The target is an HPt domain-containing protein from Desulfovibrionaceae.

Target sequence: MIFKDYADHFELDKALERFCGDKELLCEAIAIYKEEAKKHLAIIETLLQTGDLQKASLHAHTLKGESGAVGAKAAQFASDKLEKATKNNELKSSQELYKKVIEEANLAFKVLPETVEQI

Starting minibinder sequence: SELARLRRQLARAIDKFLEFWGPHATPEMMAALAAALADDSDEEEDEEEADEEIEGDPIRQRFRRRVWNAAVRRIRRLKRQIRREARRRGQ

Here is the predicted structure of the unmutated complex.
């Protein structure tokens, strides 16, 4: 079971509490997160390539909030670091931090539950 | 009774959702909830194609709006279940 090997990366119990114990709603939110987060990751990649770090920071900020909402704690933390580096116009640091964000987001896409029974 | 159980389930879903998410709702999101609460039709809503995107820049609101709309769909489903159960009982 891959999820238990990565339990430290997630806070699903807190996420369920934010969704008022509604497992079906949490599962729908996770599905929406997987779609929306991928859009932000693609946009951030393009913005880093063109050097628009201020817009990249806005997308990293949003990804941080969305990751936190569904209990993707490690993706949230990585997004926070990226947000700060991009806000400070640190291009090389931002490019490195983006790799960590991708790593943690892809883990979340793979591991976060898809059905009520997995919660 | 099943009717009473469904009515309690609906009330809890509304109360719990508004407690956590209500402070983050836009007027448009609240209007969608109000419309769902007022709607007594048995028609299933079309898929939520209408919750795609509004042009502009509230990128952070897209996730919240989609989650809110999912909750509204769940409320509509419960209301349909309540109406079906009431009809089975002869109202």
């Amino acid at each position: 079971m891959i999820f238990k090997d990565y339990a430290d990366h997630f806070e699903l119990d807190k996420a369920l509490e934010r969704f008022c114990g509604d497992k079906e709603l949490l599962c729908e939110a996770i599905a929406i997160y997987k779609e929306e987060a991928k859009k932000h990751l693609a946009i951030i990649e393009t913005l880093l390539q063109t050097g628009d770090l201020q817009k990249a920071s806005l997308h990293a900020h949003t990804l941080k909030g969305e990751s936190g909402a569904v209990g993707a704690k490690a993706a949230q933390f990585a997004s926070d670091k990226l947000e700060k580096a991009t806000k400070n116009n640190e291009l090389k640091s931002s490019q490195e931090l983006y790799k960590k964000v991708i790593e943690e987001a892809n883990l979340a896409f793979k591991v976060l539950p898809e059905t009520v029974e997995q919660i | 009774s099943e009717l009473a159980r469904l009515r309690r389930q609906l009330a809890r879903a509304i109360d719990k959702f508004l407690e956590f998410w209500g402070p983050h709702a836009t007027p448009e999101m609240m209007a969608a909830l109000a419309a769902a609460l007022a709607d007594d039709s048995d028609e299933e809503e079309d898929e939520e194609e209408a919750d795609e995107e509004i042009e502009g820049d509230p990128i952070r609101q897209r996730f919240r709006r989609r989650v809110w709309n999912a909750a509204v769909r769940r409320i509509r489903r419960l209301k349909r279940q309540i109406r079906r159960e009431a009809r089975r009982r002869g109202q």

Every structure and every change in binding described here is a prediction, not a measurement.

The first variant carries R60→D, in helix 3 of the binder, where arginine rests against the target's T62. This substitution is predicted to leave binding about as it is. Aspartate keeps the T62 contact despite the reversed charge, which suggests that charge matters little here. The starting design remains the baseline.

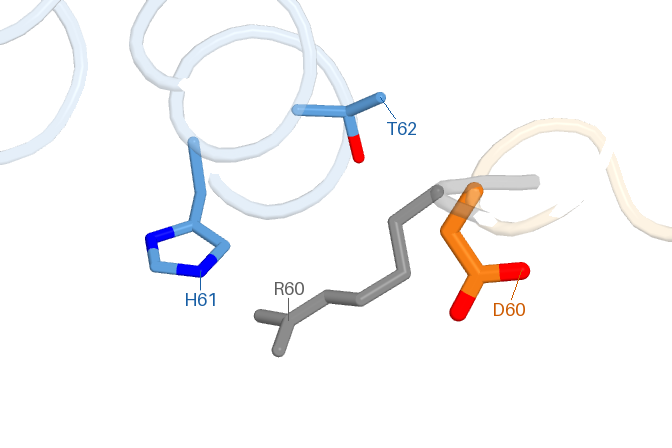
R60→D beside target H61 and T62, with the old side chain in gray, the new one in orange and target residues in blue. These views use one predicted model apiece and draw its polar contacts as dashes; the text counts only contacts that most of the models share.

I59→T and R66→E come together in helix 3. Binder I59 touches target H40, while R66 lies against target I32 and forms salt bridges with E35 and E36, close to the like-charged K39. The variant's predicted engagement with the target fades, and no reliable pose emerges. A glutamate facing acidic residues is a plausible cause, but its effect cannot be separated from that of the threonine.

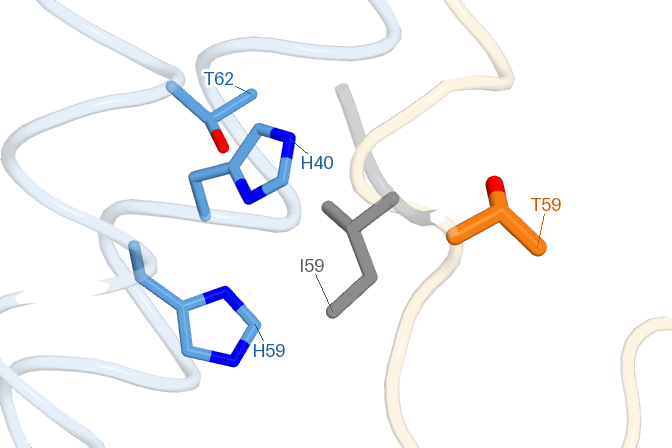
I59→T with target H40, H59 and T62.

R74→N, farther along helix 3, replaces an arginine that pairs with the target's D22 and E24 and leans on L25. The binder with R74→N is a weaker predicted hit than the baseline. Its placement is uncertain, so the contacts cannot show whether losing arginine or introducing asparagine is responsible.

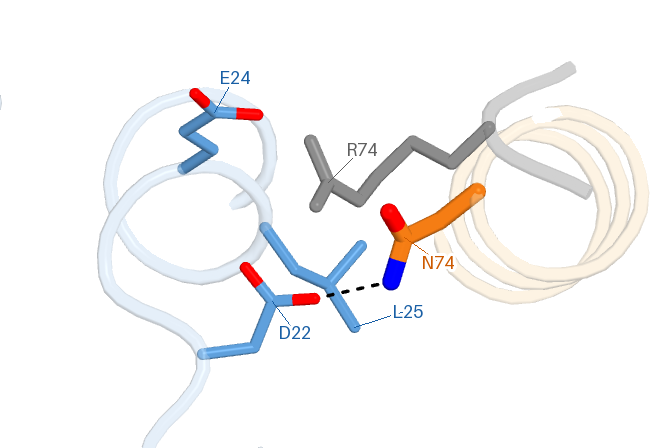
R74→N with target D22, E24 and L25.

F20→E in helix 1 is combined with R66→I. The binder's phenylalanine lies against target R18, and its arginine bridges to target E35 and E36. The variant is expected to bind less strongly, and its docking is unresolved. Isoleucine cannot replace those salt bridges, although either substitution could contribute to the result.

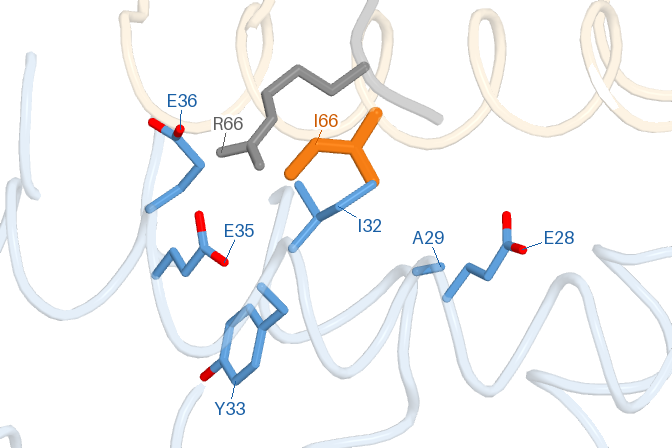
R66→I, laid onto the baseline's pose, near target I32, E35 and E36.

R74→A cuts back to a methyl group the binder side chain that reaches target D22, E24 and L25. In the prediction, this leaves binding essentially unchanged, and the baseline stays. Alanine only grazes D22, so the salt bridges at this position appear dispensable. The contrast with asparagine may reflect the helix itself, which alanine generally supports much better.

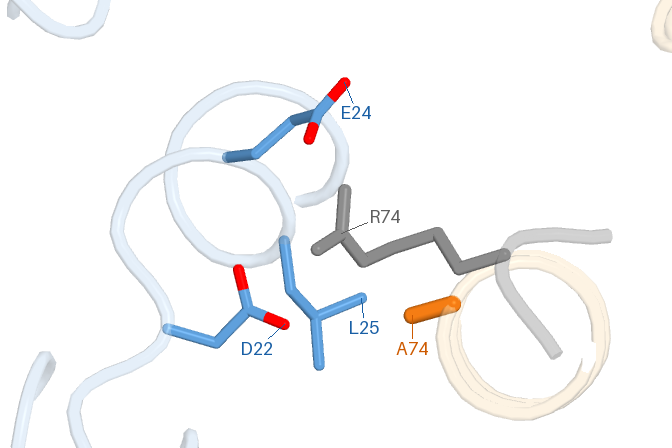
R74→A with target D22, E24 and L25.

R66→N changes only the binder arginine that spans target I32, E35 and E36. Modelled engagement with the target fades, with no dependable bound arrangement. Asparagine is short, neutral and poorly suited to helices, and the position probably benefits from a long, positive side chain that reaches the glutamates.

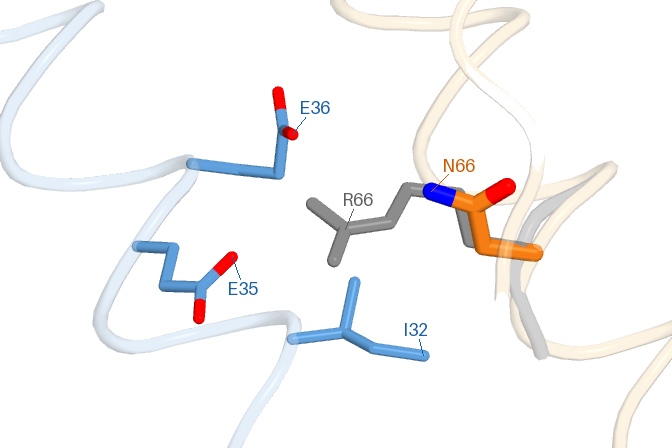
R66→N with target I32, E35 and E36.

R60→Q is paired with F63→V in helix 3. Binder R60 touches target T62, and F63 sits among the target's I32, Y33, E66, A69 and V70. The binder with both substitutions is a far weaker predicted hit than the baseline and cannot be placed with confidence. Since position 60 tolerates aspartate, the likelier cause is valine's inability to fill the space of an aromatic ring, though the variant does not isolate it.

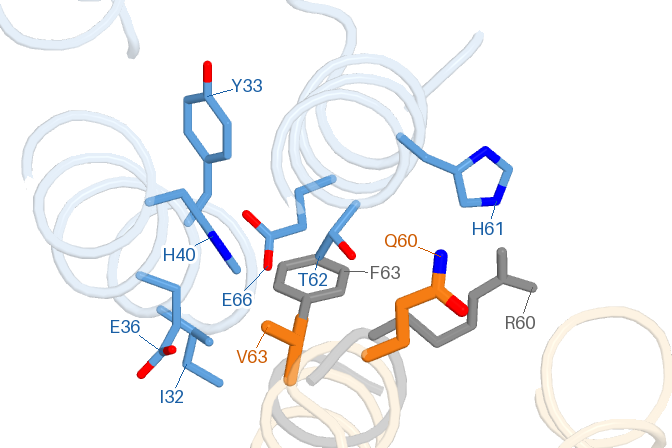
F63→V and R60→Q among target residues including I32, Y33, T62 and E66.

V67→R alters a helix 3 valine that nestles against the target's F19 and A29. The variant is predicted to bind much less strongly. No clear pose is found, but a long, charged side chain is presumably hard to accommodate in a small nonpolar space.

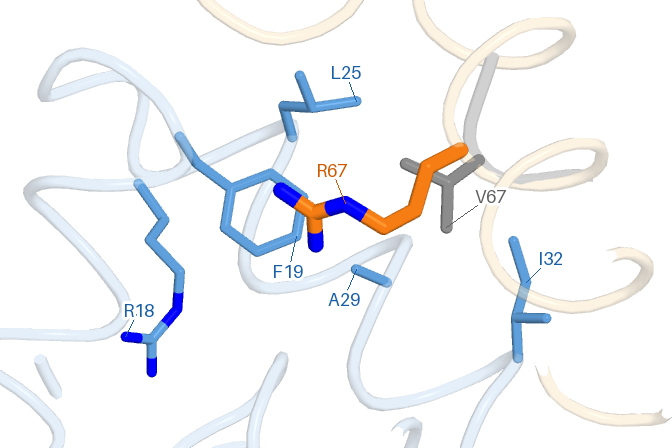
V67→R, laid onto the baseline's pose, near target F19, L25, A29 and I32.

R62→L replaces a helix 3 arginine that forms a salt bridge with target E36 while lying near the positive K39. This substitution in the binder weakens computed binding and leaves the geometry of the complex in doubt. The pairing with E36 may be worth more than any relief from repulsion by K39.

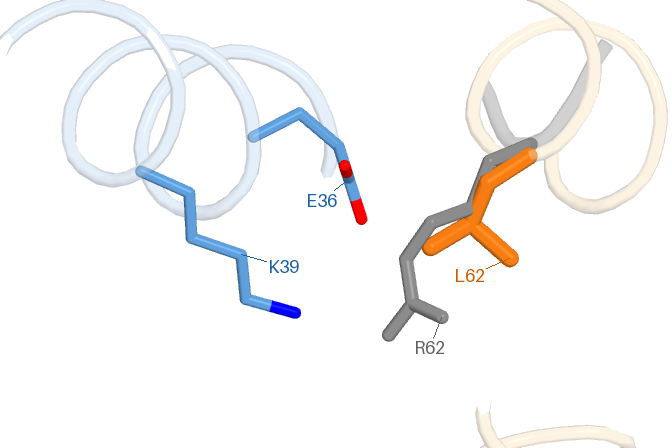
R62→L with target E36 and K39.

R60→Y puts an aromatic ring where the binder's arginine meets target T62. Predicted engagement remains steady, and the substitution is not carried forward. Tyrosine touches T62 just as arginine and aspartate do, suggesting a position with little chemical preference.

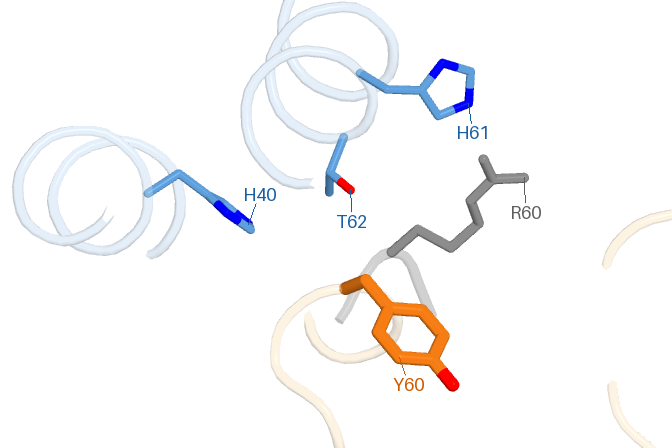
R60→Y with target H40, H61 and T62.

K16→W in helix 1 accompanies R66→L. Binder K16 contacts C20 in a target loop, and R66 contacts target I32, E35 and E36. This binder is a far weaker predicted hit than the baseline, with no trustworthy pose. Leucine forfeits the salt bridges and tryptophan may crowd the loop, but their shares in the loss are unknown.

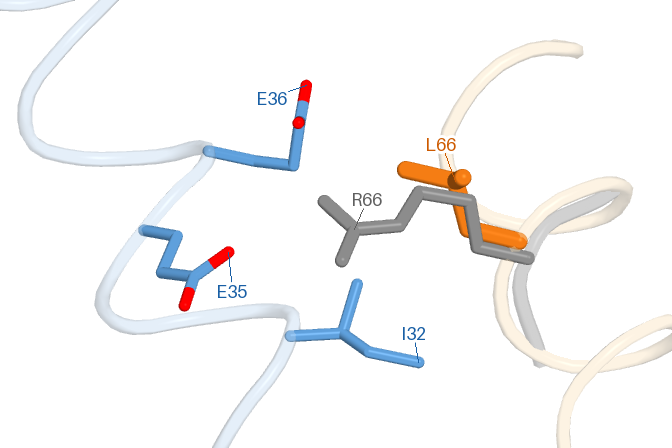
R66→L with target I32, E35 and E36.

V67→W and R74→K change the binder valine beside target F19 and A29 and the arginine paired with target D22 and E24. The variant is expected to bind much less strongly, and its position on the target is unsettled. Lysine preserves the charge at a site that accepts even alanine, so suspicion falls on tryptophan. Like arginine, it is probably too large for position 67.

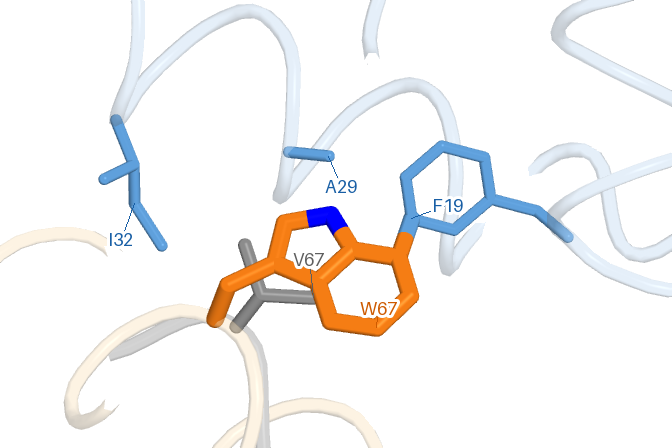
V67→W with target F19, A29 and I32.

A13→L enlarges a helix 1 alanine that has no consistent contact with the target. This substitution is predicted to strengthen binding greatly. Leucine settles against target C20, binder Q9 gains a hydrogen bond to target D22, and binder R60 reaches target H40. Close packing is lost between binder R62 and target E36, and between binder R74 and target L25. The larger nonpolar side chain probably fills a gap and steadies helix 1 against the target loop. This variant becomes the baseline.

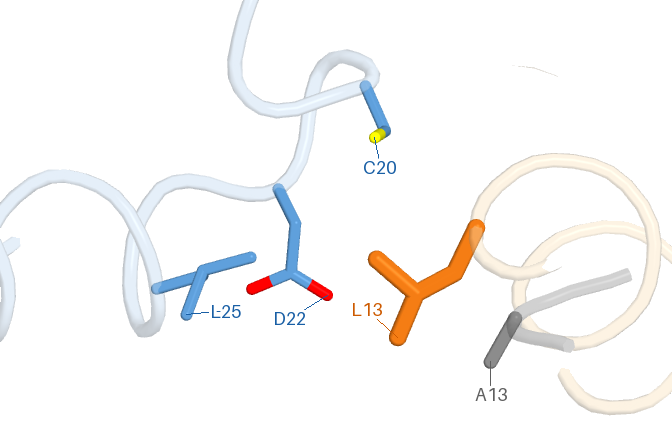
A13→L with target C20, D22 and L25.

F63→H and R77→K are made in helix 3 of this new baseline. Binder F63 is surrounded by target I32, Y33, E36, E66, A69 and V70, and R77 pairs with target E28. The variant's modelled engagement fades sharply. Histidine retains only the contact with E66, and lysine pairs with E24 instead. Elsewhere, binder I59 trades target K39 and I43 for H59, binder R60 leaves target H40, and binder F17 gains target F19. The lost packing suggests that a smaller, polar ring serves this largely hydrophobic pocket poorly, although the lysine may also contribute.

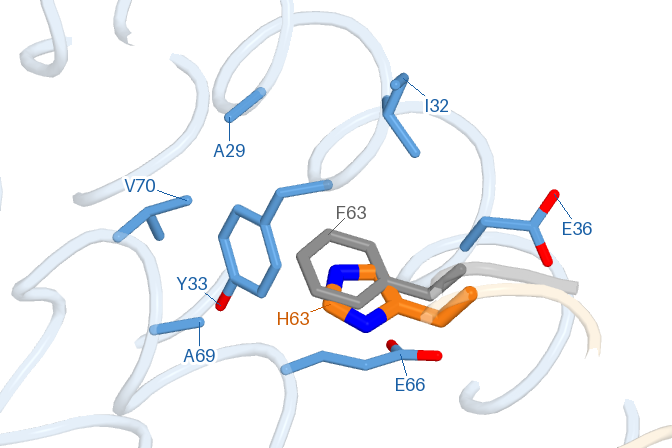
F63→H among target residues including I32, Y33, E66, A69 and V70.

K16→G and F20→E, both in helix 1, replace residues that lie against target C20 and R18, respectively. The binder with this pair is a stronger predicted hit than the baseline. Glutamate stays against R18 and adds a salt bridge to it, while glycine scarcely reaches C20. Binder R60 loses contact with target H40, L58 and H59. The new charge pair is a plausible source of the gain, but neither substitution is tested alone. The earlier decline with F20→E may reflect its partner there, R66→I, or the absence of L13. Both substitutions join A13→L in the baseline.

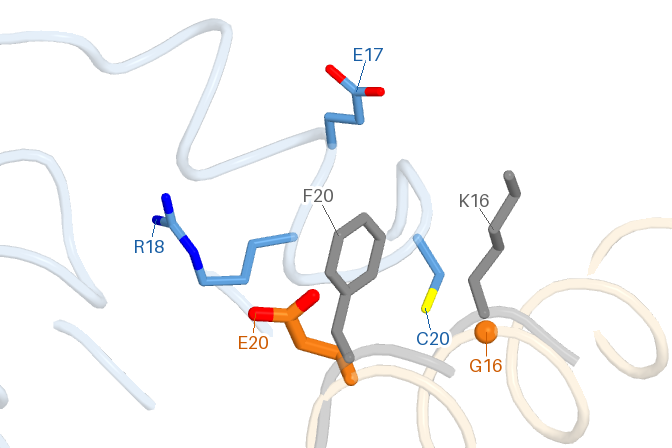
F20→E and K16→G with target E17, R18 and C20.

L13→V and R60→Q shorten the binder side chains that touch target C20 and T62, respectively. The variant is predicted to bind about as strongly, and the baseline is retained. Valine meets target D22 instead of C20, and glutamine only brushes target H61 and T62. A somewhat smaller hydrophobic residue at position 13 can apparently still reach the loop.

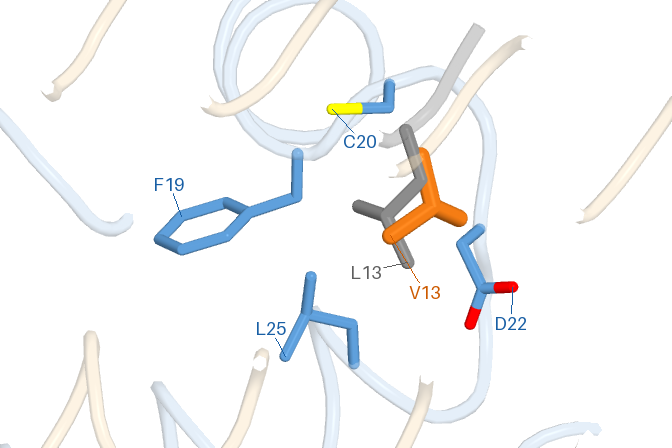
L13→V with target F19, C20, D22 and L25.

I59→Y replaces a helix 3 isoleucine lying against the target's H40 and H59. This substitution leaves computed binding much as it is and is not adopted. Tyrosine keeps both histidine contacts and adds target I43, while binder V67 loses touch with target A29. The changes may offset each other, or the added contact may simply be worth little.

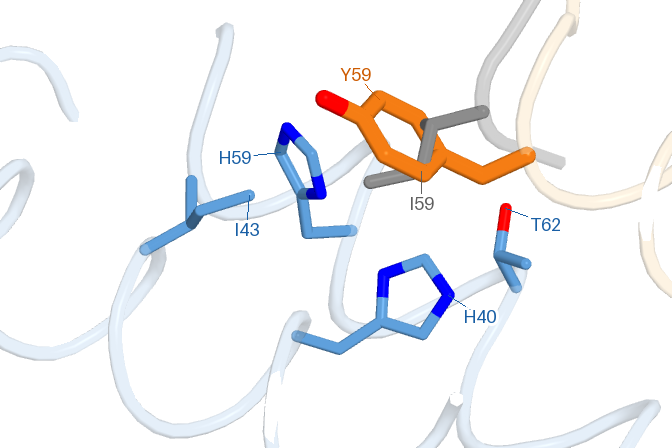
I59→Y with target H40, I43, H59 and T62.

The best design of the series carries A13→L, K16→G and F20→E. Its predicted binding is far stronger than that of the starting design, and its interface is modelled with confidence.

Final sequence: SELARLRRQLARLIDGFLEEWGPHATPEMMAALAAALADDSDEEEDEEEADEEIEGDPIRQRFRRRVWNAAVRRIRRLKRQIRREARRRGQ

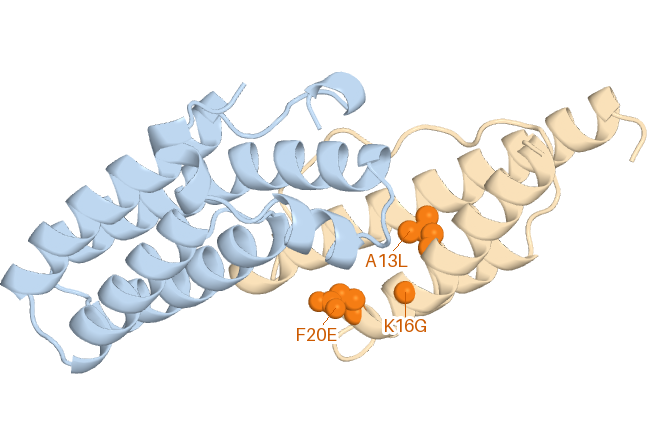
The whole final complex, with the target in pale blue, the binder in pale orange and the substitutions A13→L, K16→G and F20→E marked by orange spheres.

Against this target, the predictions favor a binder whose helix 3 offers a closely fitted hydrophobic center flanked by positive charge. They favor phenylalanine at binder position 63, for the pocket around target I32, Y33 and A69, and a small nonpolar residue such as valine at 67, against target F19 and A29. Arginine is preferred at binder positions 62 and 66, facing the acidic patch of target E35 and E36.

On helix 1, the predictions favor a hydrophobic side chain larger than alanine at position 13, beside the target loop from C20 to D22. They also favor glutamate at 20, opposite target R18, in combination with glycine at 16. Binder F17 lies against target L25, and W21 against target R18 and F19, though neither position is varied. There is more freedom at binder position 60, which accepts very different residues, at 59, which accepts tyrosine, and at 74, which accepts alanine.

The predictions disfavor bulky residues at binder position 67, replacement of the arginine at 62 or 66, and asparagine at 74. On the evidence of paired substitutions, a smaller or more polar side chain at 63 is also best avoided.